Side-chain swaps in a minibinder against the arsenical resistance operon repressor

The target is the arsenical resistance operon repressor from Gammaproteobacteria.

Target sequence: MSLLPLQLFKNLADETRLGIVLLLKARGELCVCDLCTALAQSQPKISRHLAMLRESGLLRDRKQGKWVHYRLSPQMPAWAAQVIEQAWLSQQDDVRLMISRLTDGPGCR

Starting binder sequence: SREKRKRMLVMMLRSAKKVAEEYQSENNGWTDKDYLKVIMVILELFRDDLDPEFIKEVIEELKQ

Predicted complex (target, then binder):
């Protein structure tokens, strides 16, 4: 339940989990399909990383229709939000590239 | 890639330092001991990347 500093940094050290966190910071909420498209990775791999992030307390999910949507936890402590902000500032170009893969098509919406 | 791993390490070291400097208090849970533990974990996660030239590049980036 509670987020430990070591857990946060271990998650952010994985390139896929870092990408998921930063995409959610940038867009607020995304479904698994959008994350797969933005990261150019398979759904089983993305789903496994989402489970890890959810279990560590970094993400929350909700169902909307037949899709599960993810967002960063609103219960995140301020120090963790600050780390994620710094990660965002250092990786903006990579995140914008990932977002550029998303289209206006139906996706999960 | 080696360049992406370098950016990740630099970001993590900067973030840990900034949080330690700004949130160091009894109520926030960040002590000097917590900072050192975080730094040690970060370096262990990048252990296989840490050759002398990579270390030089990271240090140079951190001076900025």
């Amino acid at each position: 339940m509670s987020l430990l500093p070591l857990q946060l940094f271990k998650n952010l050290a994985d390139e896929t989990r870092l990408g998921i966190v930063l995409l959610l910071k940038a867009r607020g909420e995304l479904c698994v399909c959008d994350l797969c498209t933005a990261l150019a990775q398979s759904q089983p791999k993305i789903s496994r990383h989402l489970a890890m992030l959810r279990e560590s307390g970094l993400l929350r999910d909700r169902k909307q229709g037949k899709w599960v949507h993810y967002r960063l936890s609103p219960q995140m402590p301020a120090w963790a939000a600050q780390v994620i902000e710094q990660a965002w500032l250092s990786q903006q170009d990579d995140v914008r590239l990932m977002i550029s893969r998303l289209t206006d098509g139906p996706g999960c919406r | 890639s080696r360049e992406k791993r370098k950016r990740m390490l630099v970001m993590m070291l900067r973030s840990a330092k900034k949080v330690a400097e700004e949130y160091q208090s009894e109520n926030n849970g960040w002590t000097d001991k917590d900072y050192l533990k975080v730094i040690m974990v970060i370096l262990e996660l990048f252990r296989d990347d840490l050759d002398p030239e990579f270390i030089k590049e990271v240090i140079e980036e951190l001076k900025q």

All structures, and all gains, losses and neutral outcomes, are computed rather than measured.

1. For the M12F+K18Y mutant, predicted binding is about the same as for the starting design, which remains the baseline. Both swaps lie in binder helix 1. F12 covers the same hydrophobic patch as the methionine, formed by target F9, L12 and A13. Position 18 trades target Q86 for W79 and Q82, and binder V19 picks up target P5, with no net benefit.

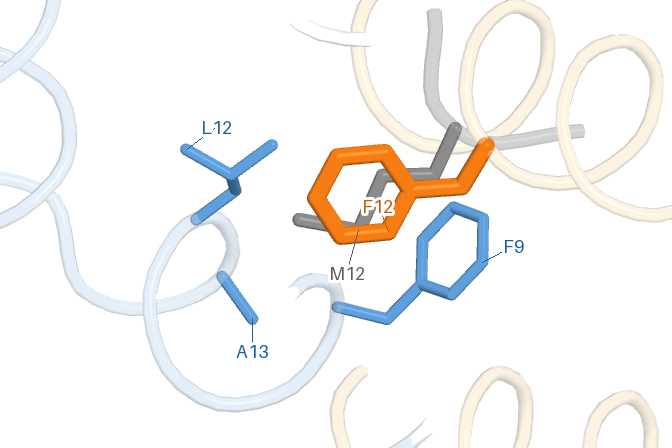
M12F is shown with the old side chain in gray, the new one in orange, and target F9, L12 and A13 in blue. Here and below, any dashes link polar atoms that lie close in one sampled model; a bond that most other predictions lack is treated as absent in the text.

2. V41I is predicted to make the binder bind worse, and is dropped. In helix 2, V41 rests against target L6 and K10, whereas the mutant cannot be placed reliably on the target. The site may have little room for a larger branched side chain.

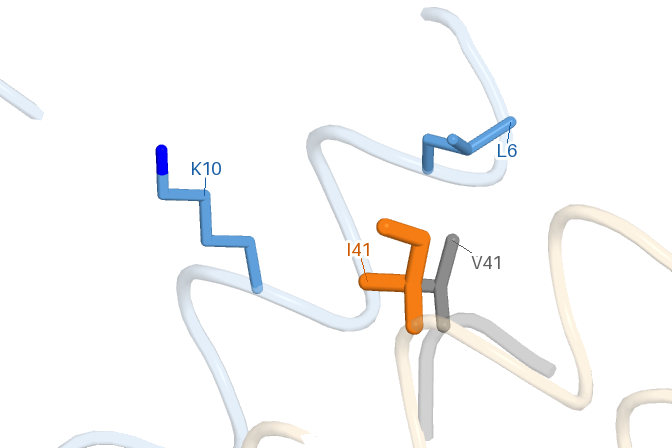
V41I is shown with target L6 and K10.

3. In the Y23L mutant, modelled recognition of the target is essentially intact. Y23, in helix 1, lies against target A78, W79 and Q82, and leucine keeps only W79. New contacts elsewhere may compensate: binder R7 hydrogen-bonds to the backbone of target S90, while binder M8 and V19 meet target Q91 and P5, respectively. The baseline stands.

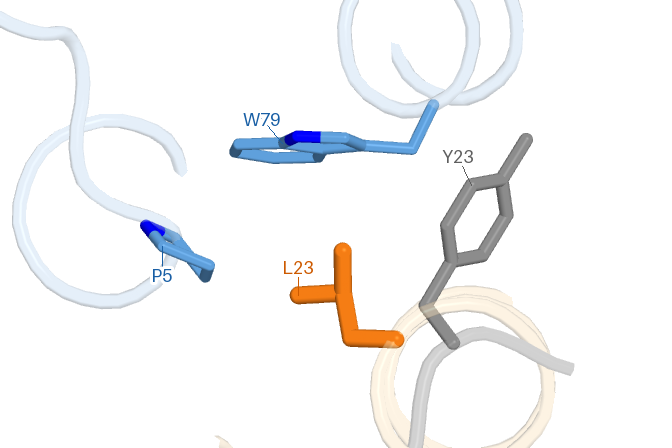
Y23L is shown with target P5 and W79, with the old binder overlaid on the new pose.

4. Modelling indicates that V41S leaves the interface about as strong as before, and the swap is not kept. Serine retains target L6 but loses K10. Taken with V41I, this suggests that position 41 tolerates a smaller, polar side chain more readily than added bulk.

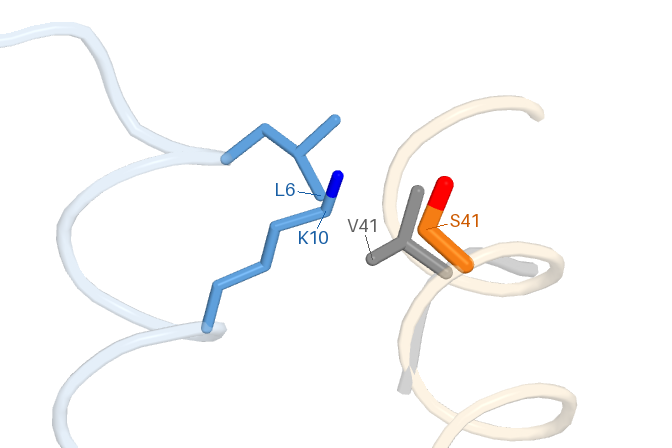
V41S is shown with target L6 and K10.

5. E22Q probably makes no real difference to predicted affinity. In helix 1, E22 hydrogen-bonds to target Q82, whereas glutamine only grazes W79 and Q82. Binder Y23 meanwhile gains a hydrogen bond to target W79, so the lost bond may be either offset or of little value. The baseline is unchanged.

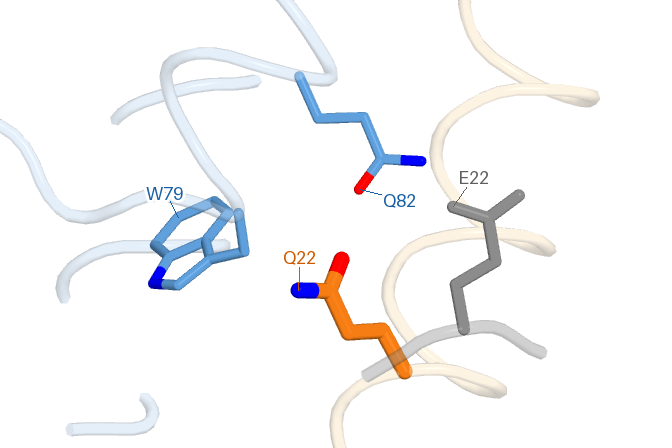
E22Q is shown with target W79 and Q82.

6. The binder is altered by W30Y, and its computed grip tightens. The loop tryptophan contacts target P5, F9 and W79, while tyrosine touches only P5. However, binder V19 now meets target P5, and binder Y23 hydrogen-bonds to target W79, so the smaller ring may let helix 1 settle more favorably. This mutant becomes the baseline.

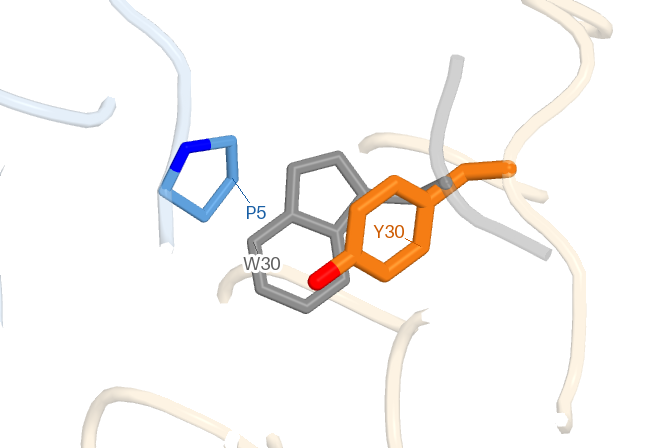
W30Y is shown with target P5, with the old binder overlaid on the new pose.

7. For the E22K+Y23F mutant, predicted binding is far better, and both swaps are carried forward. In the baseline, E22 only brushes target W79 and Q82; lysine, with its long aliphatic stem, lies against W79. F23 keeps the tyrosine's contacts with target P5 and W79 but gives up the hydrogen bond to W79. This patch may favor nonpolar packing over polar groups, although neither swap can be credited alone.

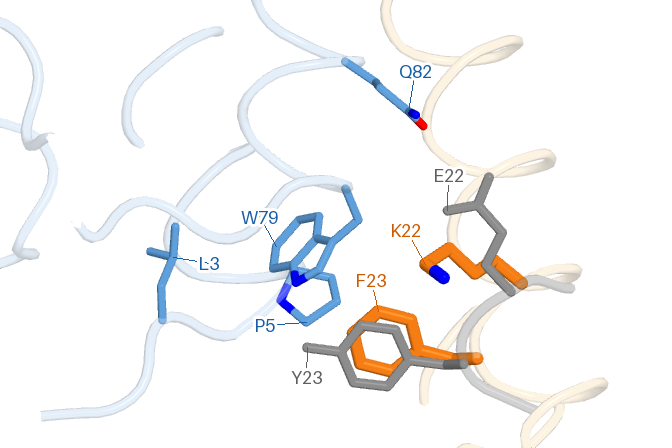
E22K+Y23F is shown with target L3, P5, W79 and Q82.

8. Y30I is predicted to make the binder bind far worse, so Y30 stays. The tyrosine sits against target P5, and with isoleucine no dependable bound arrangement emerges. Aromatic rings stack well on proline, and a short, branched side chain probably cannot supply the flat face that both tyrosine and tryptophan offer.

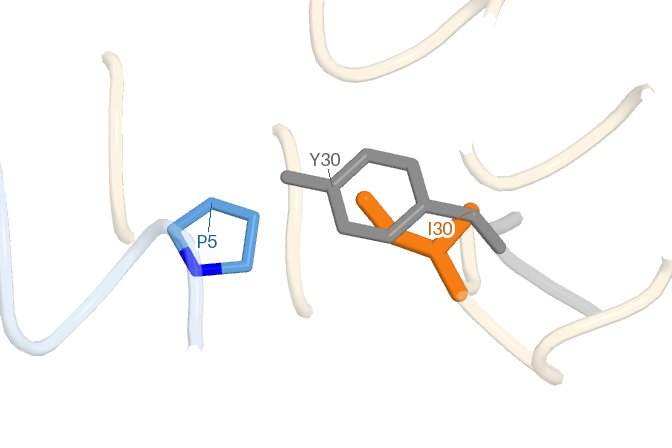
Y30I is shown with target P5.

9. In the A16F+F23W mutant, modelled recognition is far poorer, and the pair is dropped. In baseline helix 1, A16 touches target F9, and F23 lies on target P5 and W79. With both enlarged, the binder's placement becomes uncertain. Crowding is a plausible cause, but this mutant does not separate the two swaps.

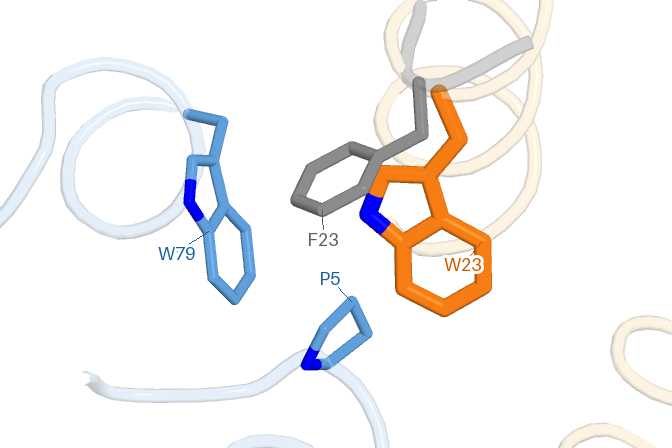
F23W is shown with target P5 and W79, with the mutant overlaid on the earlier design's pose.

10. Modelling indicates that K4N+M11K greatly weakens the interface, and neither swap is kept. Early in helix 1, K4 contacts target D94, while M11 rests on the target helix bearing Q86, A87 and S90. The mutant yields no trustworthy complex. Removing a positive charge near D94, burying one against A87, or both could be responsible.

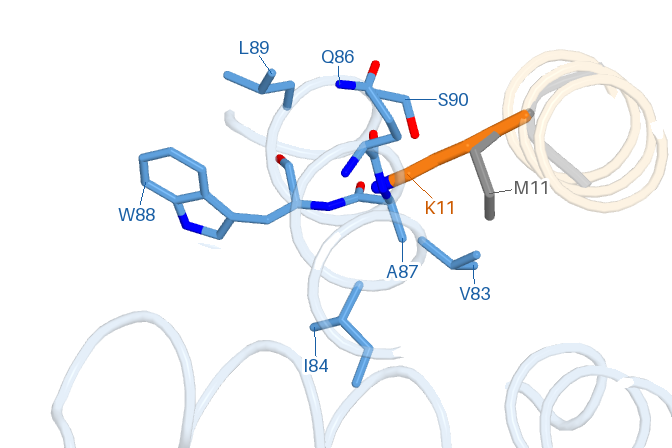
M11K is shown with target residues including V83, Q86, A87 and S90, with the mutant overlaid on the earlier design's pose.

11. M11F probably brings no real change in predicted affinity, and the baseline stands. Phenylalanine keeps target Q86 and A87 and exchanges S90 for V83, while binder S15 loses its own contact with V83. The site appears to accept another large nonpolar residue, which redistributes the packing without improving it.

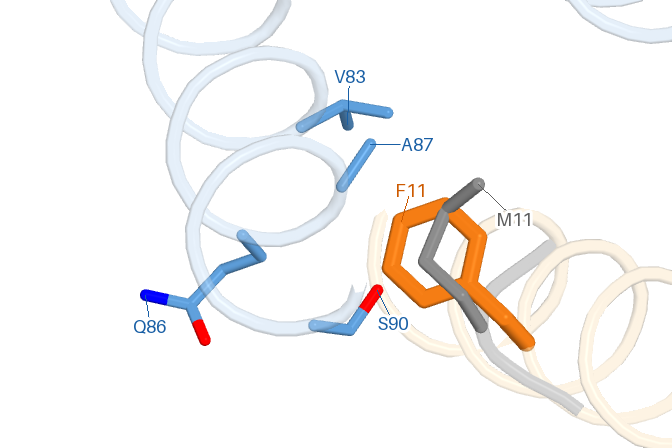
M11F is shown with target V83, Q86, A87 and S90.

12. The binder is altered by M8Y+A16F, and its computed grip stays much as it was. In helix 1, Y8 keeps the methionine's contact with target L18, adds A87 and Q91, and hydrogen-bonds to the backbone of target L12. F16 touches target F9 as alanine does, but binder S15 loses F9. Tolerance of A16F here points toward F23W as the problem in mutant 9, unless M8Y masks a cost. Neither swap is kept.

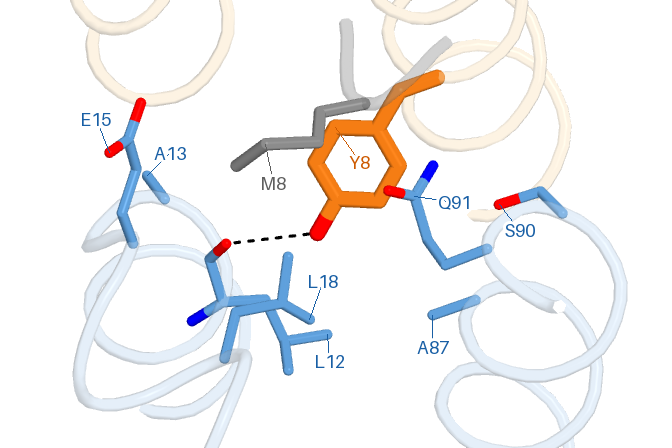
M8Y is shown with target residues including L12, L18, A87 and Q91.

13. For the M12L mutant, predicted binding is better, making it the new baseline. Leucine occupies the methionine's place on target F9, L12 and A13, and binder M8 and F46 both gain contact with target A13. Being more compact than methionine or phenylalanine, leucine may let its neighbors approach the target more closely.

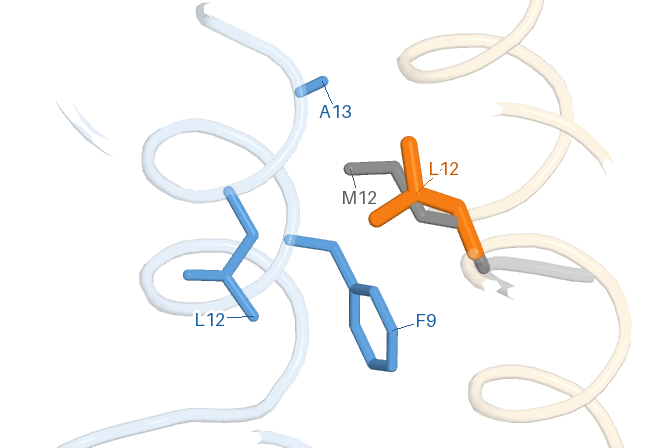
M12L is shown with target F9, L12 and A13.

14. L12Y is predicted to make the binder bind far worse, and is dropped. Tyrosine stays against target L12 and hydrogen-bonds to its backbone, but loses F9 and A13. Binder M8 also parts from target A13 and L18, and binder K4 from target D94. Since phenylalanine is tolerated here in mutant 1, albeit in another background, accommodating the hydroxyl may be more disruptive than accommodating the ring.

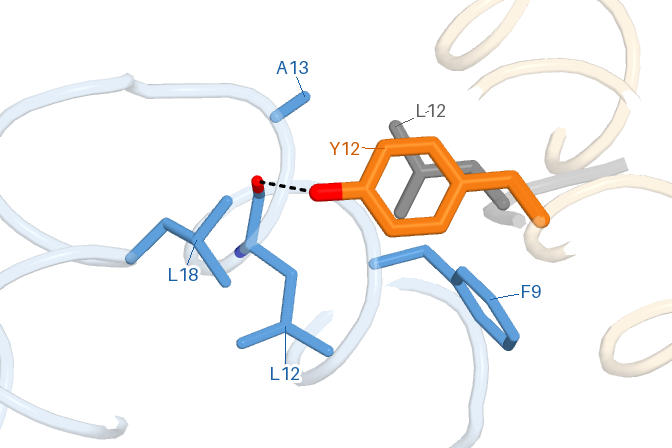
Binder L12Y is shown with target F9, L12, A13 and L18.

15. In the K22Q+D48E mutant, modelled recognition is about the same, and the baseline is retained. Glutamine only skims target W79, where lysine packs, and position 48 in helix 2 makes no lasting target contact with either acid. The lysine contact thus looks dispensable, which hints, without isolating it, that Y23F matters more in mutant 7.

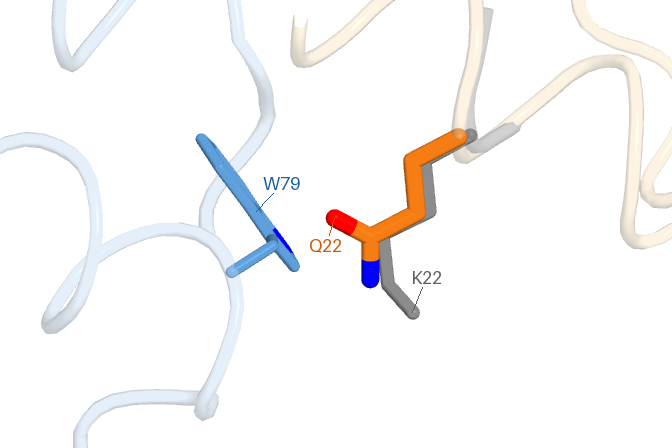
K22Q is shown with target W79.

16. Modelling indicates that A16R weakens the interface severely, so A16 stays. Alanine sits against target F9, whereas the arginine mutant has no well-defined position on the target. Size alone is an unlikely explanation, given the phenylalanine in mutant 12. The likelier cost is a charge within a hydrophobic contact.

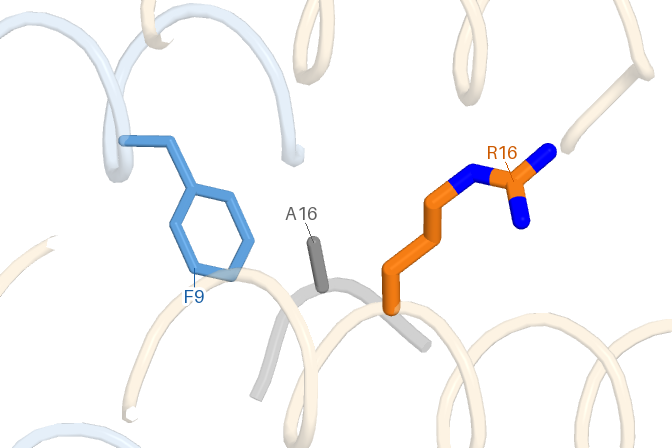
A16R is shown with target F9, with the mutant overlaid on the earlier design's pose.

17. V19D probably causes a large loss in predicted affinity, and is dropped. In helix 1, V19 nestles among target P5, F9 and W79, and no reliable complex is obtained with aspartate. A carboxylate there would presumably shed its water without finding a countercharge, and aspartate is also poorly suited to helices.

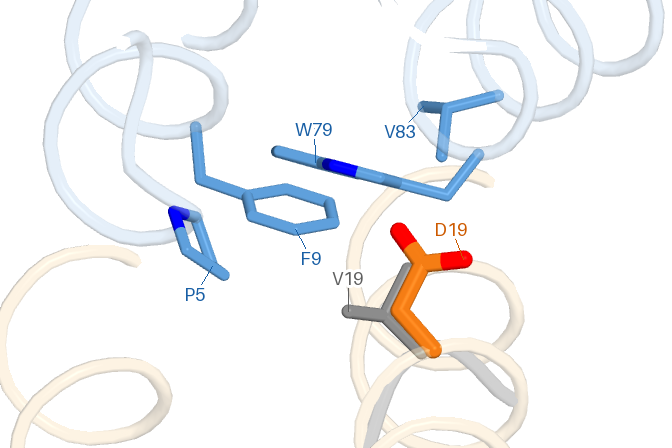
V19D is shown with target P5, F9, W79 and V83, with the mutant overlaid on the earlier design's pose.

18. The binder is altered by L45G, and its computed grip tightens, so the swap joins the baseline. In helix 2, L45 rests on target A13, which glycine scarcely reaches. Binder M11 gains contact with target Q86, while binder K37 loses target L6. These contacts do not readily explain the gain, particularly as glycine usually destabilizes helices.

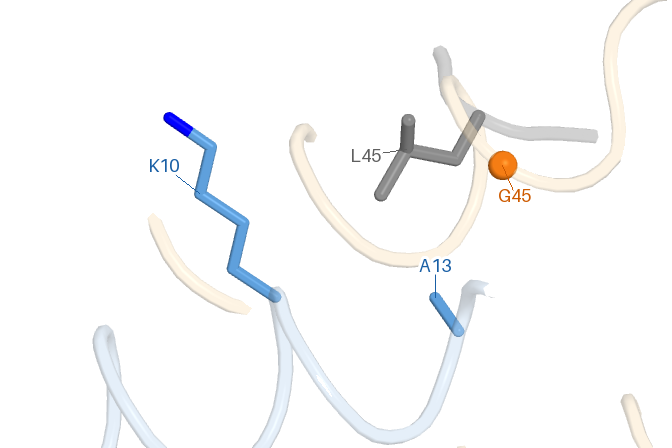
L45G is shown with target K10 and A13.

19. For the K22I mutant, predicted binding is about the same, and K22 is retained. Lysine lies against target W79, whereas isoleucine makes only glancing contact with W79 and Q82. As with the glutamine swaps, position 22 behaves like a permissive site at the edge of the interface.

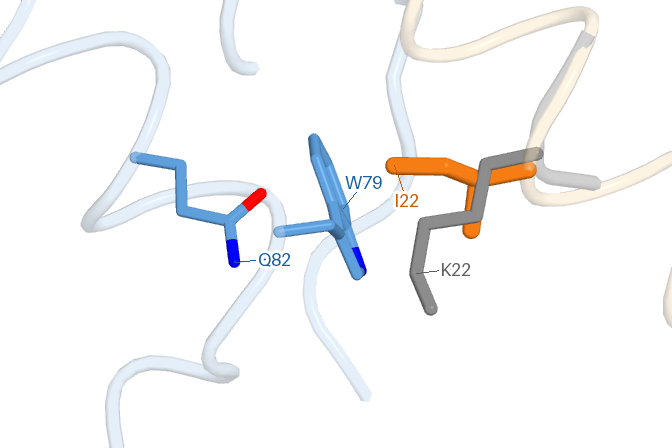
K22I is shown with target W79 and Q82.

The best design overall is mutant 18, which carries M12L+E22K+Y23F+W30Y+L45G. It is predicted to bind far better than the starting design, and its interface is modelled with confidence.

Final binder sequence: SREKRKRMLVMLLRSAKKVAEKFQSENNGYTDKDYLKVIMVILEGFRDDLDPEFIKEVIEELKQ

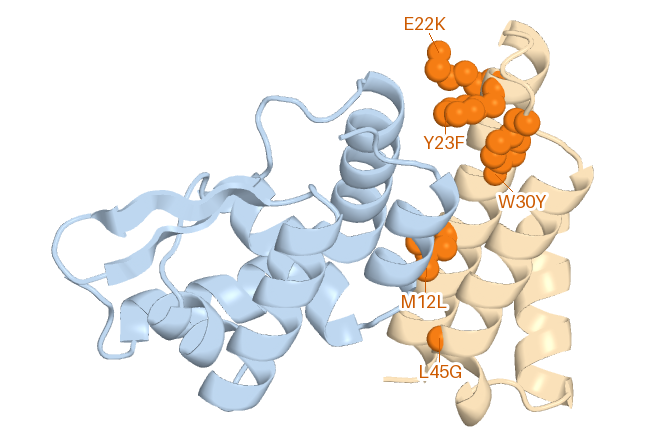
The final complex is shown with the target in pale blue, the binder in pale orange, and side chains that differ from the start as orange spheres.

The predictions favor a binder that presents a closely fitted nonpolar face to target P5, F9, L12, A13 and W79. Binder helix 1 carries most of this face, with leucine at 12, alanine at 16, valine at 19 and phenylalanine at 23, the last introduced together with K22. Loop position 30 favors an aromatic ring against target P5, and tyrosine over tryptophan. Methionines at binder 8 and 11 extend the packing, and both sites can accept a ring.

In helix 2, V38 and I42 also cover target F9, valine or serine suits position 41, and glycine is favored over leucine at 45. Binder K4 and R5 form modelled salt bridges with target E15, as does binder R7 with target D94, although none is tested alone. Binder position 22 accepts varied side chains.

The predictions disfavor arginine at binder 16, aspartate at 19, tyrosine at 12, and isoleucine at 30 or 41. Lysine at 11, asparagine at 4 and tryptophan at 23 are suspect on the evidence of paired swaps only. Overall, they favor keeping charge out of the hydrophobic center and preserving its packing over adding hydrogen bonds.